# Side-chain chemistry of a minibinder against a CBM-cenC domain-containing protein

This site asks a binder to handle very different surfaces at once: a sheet with exposed aromatic side chains, glycine-rich loops offering mostly backbone, and an arginine-rich C-terminal strand. The target is a CBM-cenC domain-containing protein from Streptosporangiaceae, possibly just one domain of it.

Target sequence: MTNDVAGWGGGGTPVRTDVSGLGFARQWAARYDTGSFVLSPQGAVTPGLTYTVSVYLRPESFPISGTVWIEFLDSGGGSLTFVNGAFSAPDGVVTRISMTGTAPTGAVTCWLVVTGENYAVNATSYTMCLIEQSASAGTYFDGSSPGAVWDGTPGNSTSTLPDAAAAPPPQSPYRRRRHLLIR

Starting 93-residue binder: GRVKYEAEMELNEEDEEKFKGKSDEEVIDELTRIIYEVVEKHGVKNVEVDIYVDGNLIKVDIVGSEENAYILVKNFLEILGIKGKITIRMEKL

The two are predicted to dock like this:
Amino acid sequence: MTNDVAGWGGGGTPVRTDVSGLGFARQWAARYDTGSFVLSPQGAVTPGLTYTVSVYLRPESFPISGTVWIEFLDSGGGSLTFVNGAFSAPDGVVTRISMTGTAPTGAVTCWLVVTGENYAVNATSYTMCLIEQSASAGTYFDGSSPGAVWDGTPGNSTSTLPDAAAAPPPQSPYRRRRHLLIR
Amino acid sequence: GRVKYEAEMELNEEDEEKFKGKSDEEVIDELTRIIYEVVEKHGVKNVEVDIYVDGNLIKVDIVGSEENAYILVKNFLEILGIKGKITIRMEKL
Repeated sequence: MTNDVAGWGGGGTPVRTDVSGLGFARQWAARYDTGSFVLSPQGAVTPGLTYTVSVYLRPESFPISGTVWIEFLDSGGGSLTFVNGAFSAPDGVVTRISMTGTAPTGAVTCWLVVTGENYAVNATSYTMCLIEQSASAGTYFDGSSPGAVWDGTPGNSTSTLPDAAAAPPPQSPYRRRRHLLIR
Repeated sequence: GRVKYEAEMELNEEDEEKFKGKSDEEVIDELTRIIYEVVEKHGVKNVEVDIYVDGNLIKVDIVGSEENAYILVKNFLEILGIKGKITIRMEKL
């Protein structure tokens, strides 16, 4: 994958940023200072084969406690299946994260996804995305990372349970609304 | 854990041309249809959605598990295809 912003997406638009001297092995990174999830460039996959996605990131202000995914997509870019797990990354430090999964029937591409951060308050740079067909995980991916959770079950990484008698949400400034309850 | 995604969209001129002649209610109906299309296609479960429209401003709030909320918001935006400004914030609940 290239290290410019071409192909990088997410909940915000990244900006091509010079990260020389910040600990990356590349000069240029996709820097997110808006949005709340990151989508790497896509890589082609073959159903039934196993792939590892990886990336280097550097948060600027706070450590990240987030979730890294490998997500497999159909020909229209729609989600098919995923594997995810927790990770942590200290601020000001370049950290490598990765995730491994097996392409399901119908998969055409995959990508690396990061969720769980708000980039408006914690700008973060991403570069050196790699999508590889791997029968073996790299050293980083063998489960030795403190934040990695690997059981193949989608719900395991999201088991935080807030106790809340929630206050009603604040009123939106928008005048028209519709509420949907989806079971 | 549950999360709340807040997707705020400001339609540009190209987007407004696509929606030309539609009332805010017709826009809400179209957004609702797309949301249900994503829910059915991708097996999204246990989410609550709030849709707000005011002229060229659209906001969609999605509450659910991290996985379901992400899948819904990402696929919804892919289908909607807004070219204007989109900002998505997230809050852990």

All structures and binding effects here are computed predictions, not experimental observations.

At the start, binder strand 2 pairs with target residues R176 to I182, with helix 2 alongside. Helix 3 lies across the target's aromatic face, and strand 4 meets target G11 and S36. Each candidate makes one substitution in the parent, the best design so far.

1. I88->E, in strand 4, gives a large predicted loss. The isoleucine rests against target G11 and F37 while its backbone hydrogen-bonds to G11 and S36. With glutamate the binder cannot be placed reliably, perhaps because a carboxylate is costly to bury beside a phenyl ring.

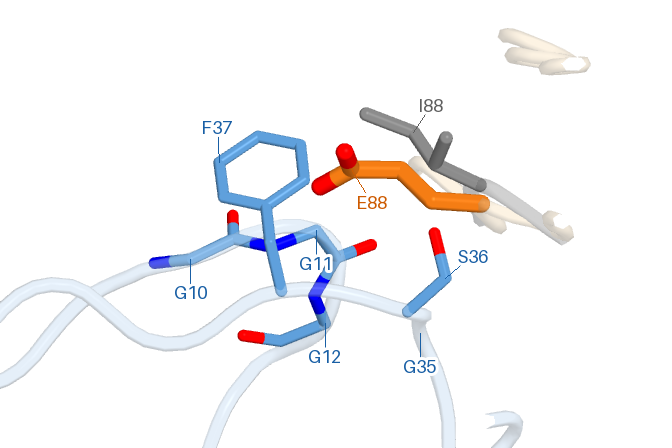
I88->E, overlaid on the parent's pose near target G11, S36 and F37, with the old side chain gray, the new one orange and target residues blue. Throughout, dashed lines are the polar contacts of just the one model drawn; the text follows the consensus of the predictions, so the two can differ.

2. With E78->R, in helix 3, predicted binding is much stronger. Glutamate has no steady partner, whereas arginine hydrogen-bonds to the backbone of target G76 and G77 and lies against G77 and G78. A guanidinium suits exposed carbonyls, though these contacts alone do not establish the cause of the gain. This candidate becomes the parent.

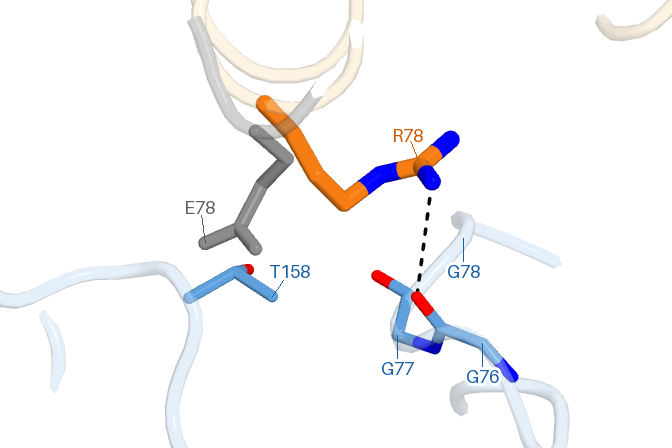
E78->R beside target G76, G77 and G78.

3. D54->N, in strand 2, leaves predicted binding about the same. Aspartate sits against target P173 and Y174, while the neutral amide only grazes P173. Neither the charge nor that packing seems to matter much, and the parent keeps D54.

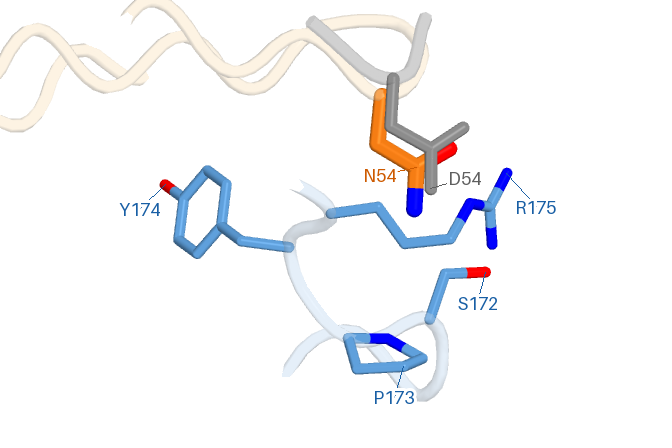
D54->N with target P173, Y174 and R175.

4. I51->E, also in strand 2, is computed to be neutral and is not kept. The backbone hydrogen bond to target R178 survives, and glutamate adds contact with L180. Pairing through the main chain probably explains why so different a side chain is tolerated.

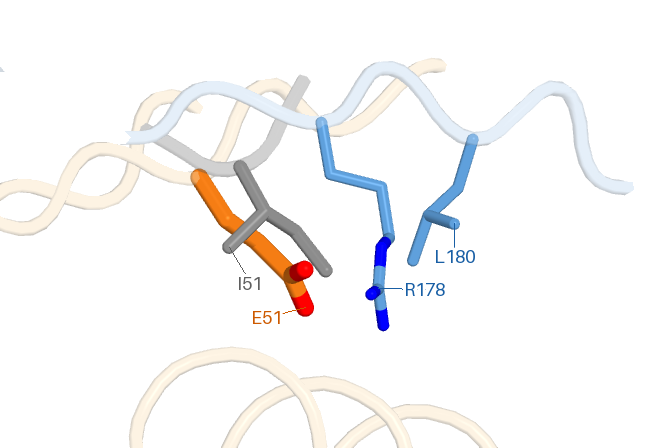
I51->E next to target R178 and L180.

5. For E67->M, in helix 3, the predicted effect is negligible. Methionine still covers target W69 and F82 but gives up the hydrogen bond to N84, and binder I28 loses contact with target R177. The shared aromatic packing may count for more than the polar tip. E67 stays.

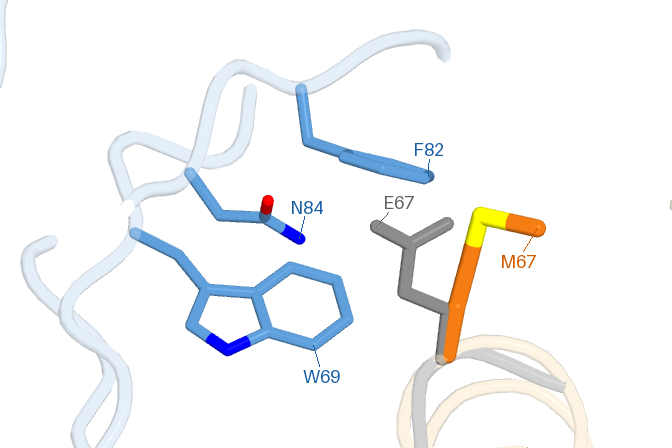
E67->M among target W69, F82 and N84.

6. I71->S, in helix 3, is computed to be strongly unfavorable. Isoleucine touches target W69 and F82, while serine makes no lasting contact, so lost hydrophobic cover is the likely cause. Elsewhere, binder Y5, K41 and Y70 lose interactions with target F37, D74 and E71, respectively, although the backbone of binder M90 gains a hydrogen bond to target N118.

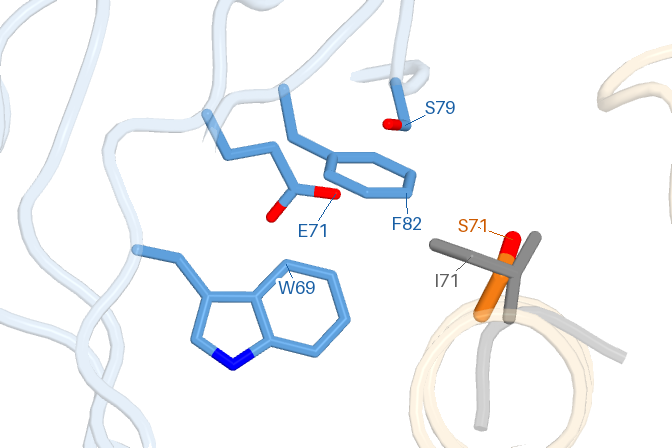
I71->S facing target W69, E71 and F82.

7. T87->D, in strand 4, brings a predicted gain and is carried forward. Threonine merely brushes target A164, whereas aspartate hydrogen-bonds to the backbone of G35. A carboxylate is a good acceptor for a backbone amide, but the benefit could also come from the added negative charge.

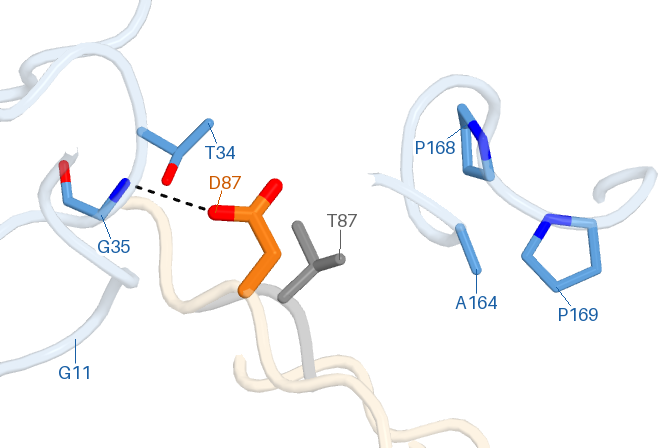
T87->D near target T34, G35 and A164.

8. Predicted binding is much weaker with K74->I, in helix 3. Lysine forms a salt bridge with target E71, hydrogen-bonds to S79 and lies against W111. The candidate has no dependable bound arrangement to inspect, but a short, branched hydrocarbon cannot replace either polar interaction, which plausibly explains the loss.

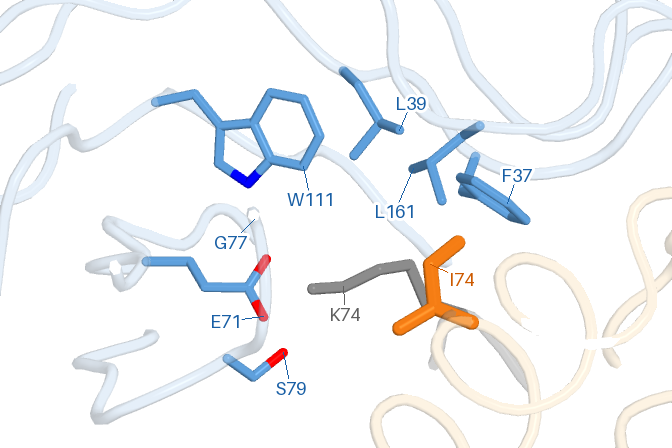
K74->I with target E71, S79 and W111.

9. The predicted effect of I88->L, in strand 4, is negative. Leucine still touches target G11 and F37, but the backbone hydrogen bonds to G11 and S36 disappear. Binder E25 also loses its salt bridge to target R178, and binder R78 its contact with target G78. Leucine's different branching may push the strand out of hydrogen-bonding position.

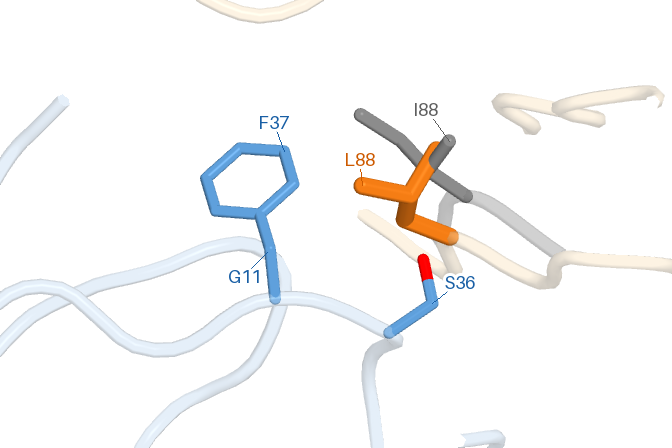
I88->L against target G11, S36 and F37.

10. D87->E, in strand 4, makes no appreciable predicted difference, so aspartate remains. The longer acid loses the hydrogen bond to target G35 and only skims the surrounding loops, and the salt bridge from binder E25 to target R178 goes too. The G35 bond thus looks dispensable, and charge may be the advantage both acids have over threonine.

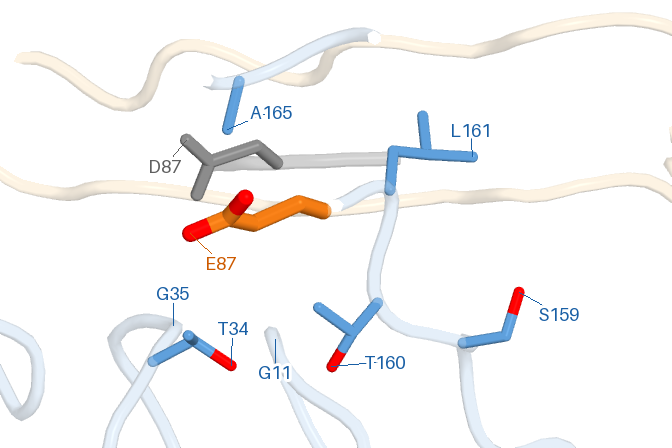
D87->E amid target G11, T34, G35 and L161.

11. With R78->L, in helix 3, predicted binding holds level, and the parent is unchanged. Leucine keeps contact with target G77 but cannot make arginine's hydrogen bonds. Binder K74 now bonds to the G77 backbone and binder I71 reaches target W69, while binder H42 loses its bond to target S79. These adjustments may compensate, or arginine's bonds may be worth little.

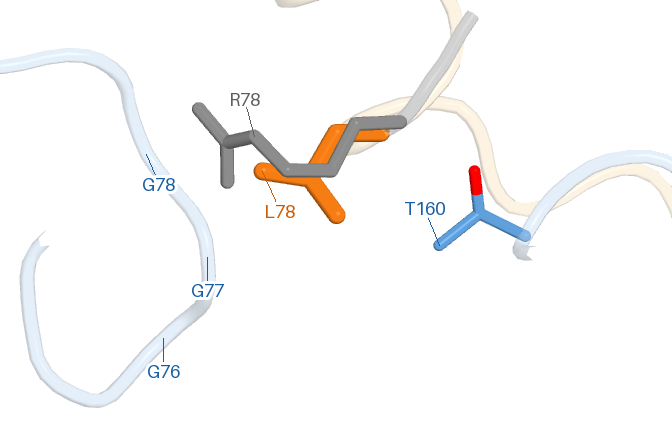
R78->L alongside target G76, G77 and G78.

12. E66->R, in helix 3, produces a predicted loss. Glutamate hydrogen-bonds to target T67 and T115 and nestles against the latter, while arginine keeps only the T67 bond. Binder Y5, D54 and Y70 also lose packing with target F37, Y174 and E71, respectively. The longer, positive side chain probably fits the threonine pair poorly.

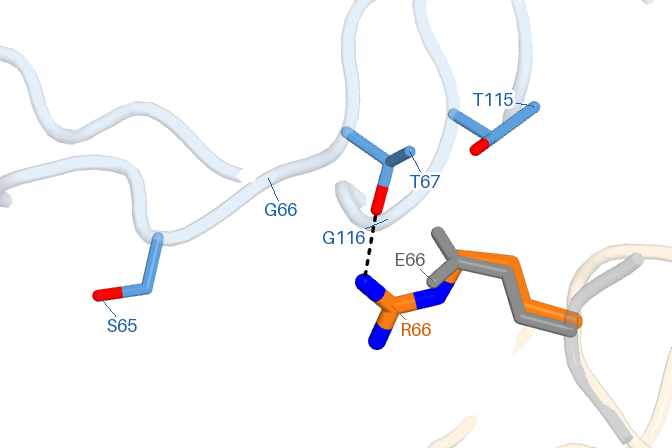
E66->R near target T67 and T115.

13. The reversal R78->E is computed to be about neutral, and arginine is retained. Glutamate hardly reaches target G76 and G77, but binder K74 again bonds to the G77 backbone, and binder T32 gains packing with target R178. This is surprising after the large predicted gain in candidate 2. The parent now carries D87, which may lessen the need for arginine, but the contacts do not explain the discrepancy.

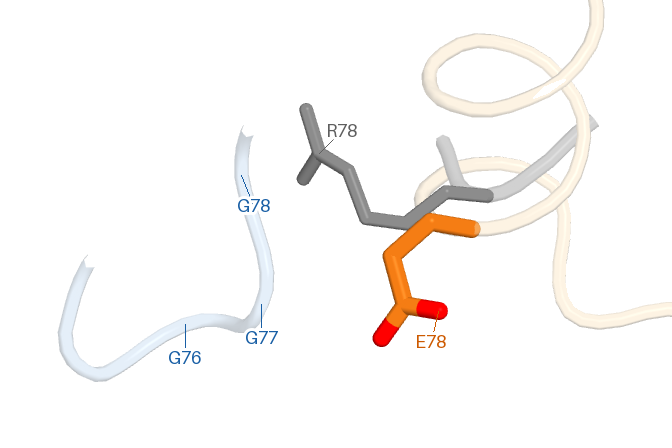
R78->E by target G76, G77 and G78.

14. I88->A, in strand 4, is computed to be favorable and enters the parent. Alanine gives up target F37 but keeps the G11 contact and the backbone bonds to G11 and S36. Binder M90 trades packing with target S36 and E117 for a backbone hydrogen bond to S36, and binder R78 leaves target G78. Together with the glutamate and leucine results, this suggests that close backbone pairing matters more here than side-chain bulk.

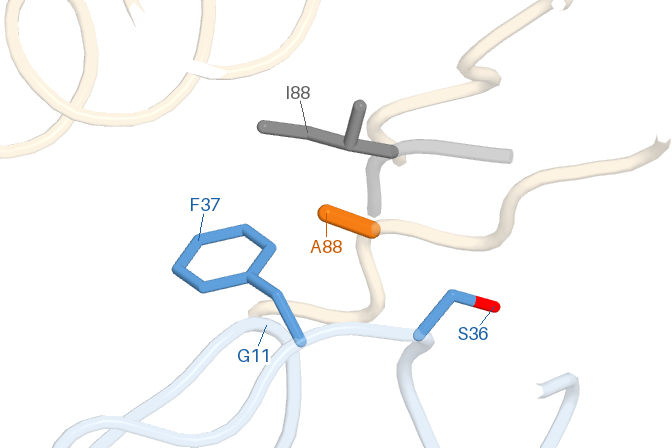
I88->A with target G11, S36 and F37.

15. N46->Y, in strand 2, yields neither a predicted gain nor a loss and is set aside. The backbone bond to target I182 persists, and the ring adds contact with R183. That terminal residue may be too exposed for the extra packing to help.

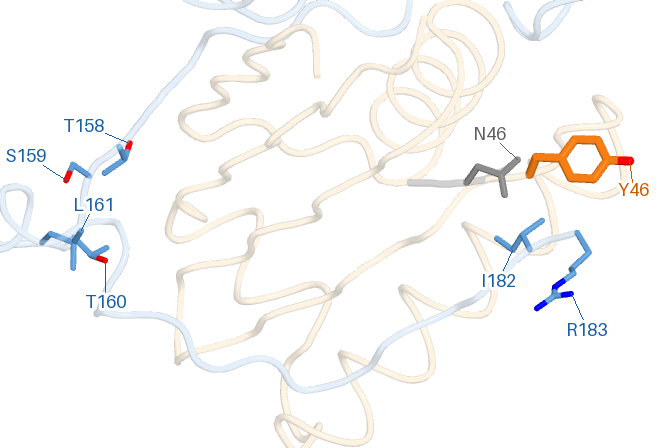
N46->Y beside target I182 and R183.

16. Predicted binding is essentially unchanged by V53->T, in strand 2, so valine stays. The backbone hydrogen bond shifts from target R176 to R175. Both side chains are beta-branched and suit a strand, which probably keeps the pairing viable.

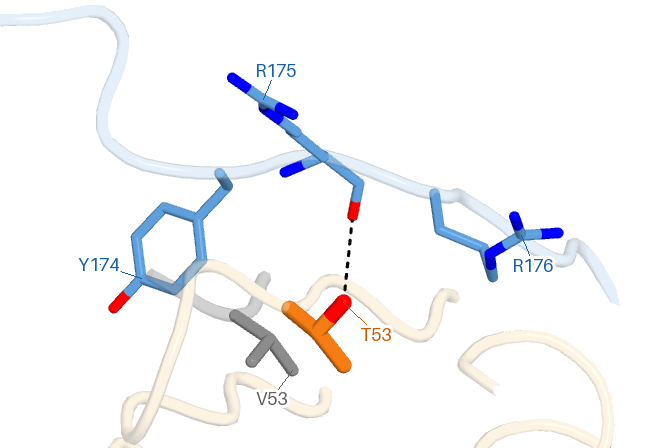
V53->T near target Y174, R175 and R176.

The best design is candidate 14, which combines E78->R, T87->D and I88->A. Its predicted binding is much stronger than the starting design's, and its interface is modelled with confidence.

Final sequence: GRVKYEAEMELNEEDEEKFKGKSDEEVIDELTRIIYEVVEKHGVKNVEVDIYVDGNLIKVDIVGSEENAYILVKNFLRILGIKGKIDARMEKL

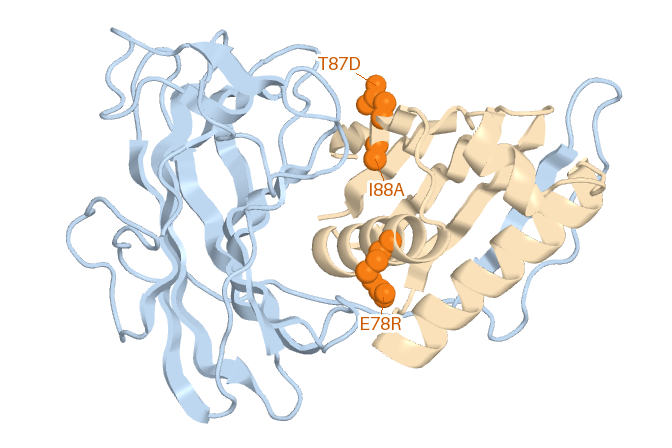
The whole final complex, with the target pale blue, the binder pale orange and the substituted side chains R78, D87 and A88 as orange spheres.

The predictions favor a helix 3 that matches both the rings and the polar groups of the target's sheet. That means a hydrophobic residue at binder position 71 against target F82, a lysine at 74 reaching target E71, S79 and W111, and a glutamate at 66 bridging target T67 and T115. Serine, isoleucine and arginine, respectively, are the replacements to avoid. Binder Y70 also lies across this face, though its contribution is untested.

In strand 4, the predictions favor an acid at 87 and a small residue at 88 that preserves backbone pairing, and they disfavor glutamate or leucine at 88. Arginine at 78 is a reasonable choice, but its advantage appears to depend on context. Along the target's C-terminal strand, binder positions 46, 51 and 53 pair through the backbone, and the side-chain changes tried there bring no predicted benefit.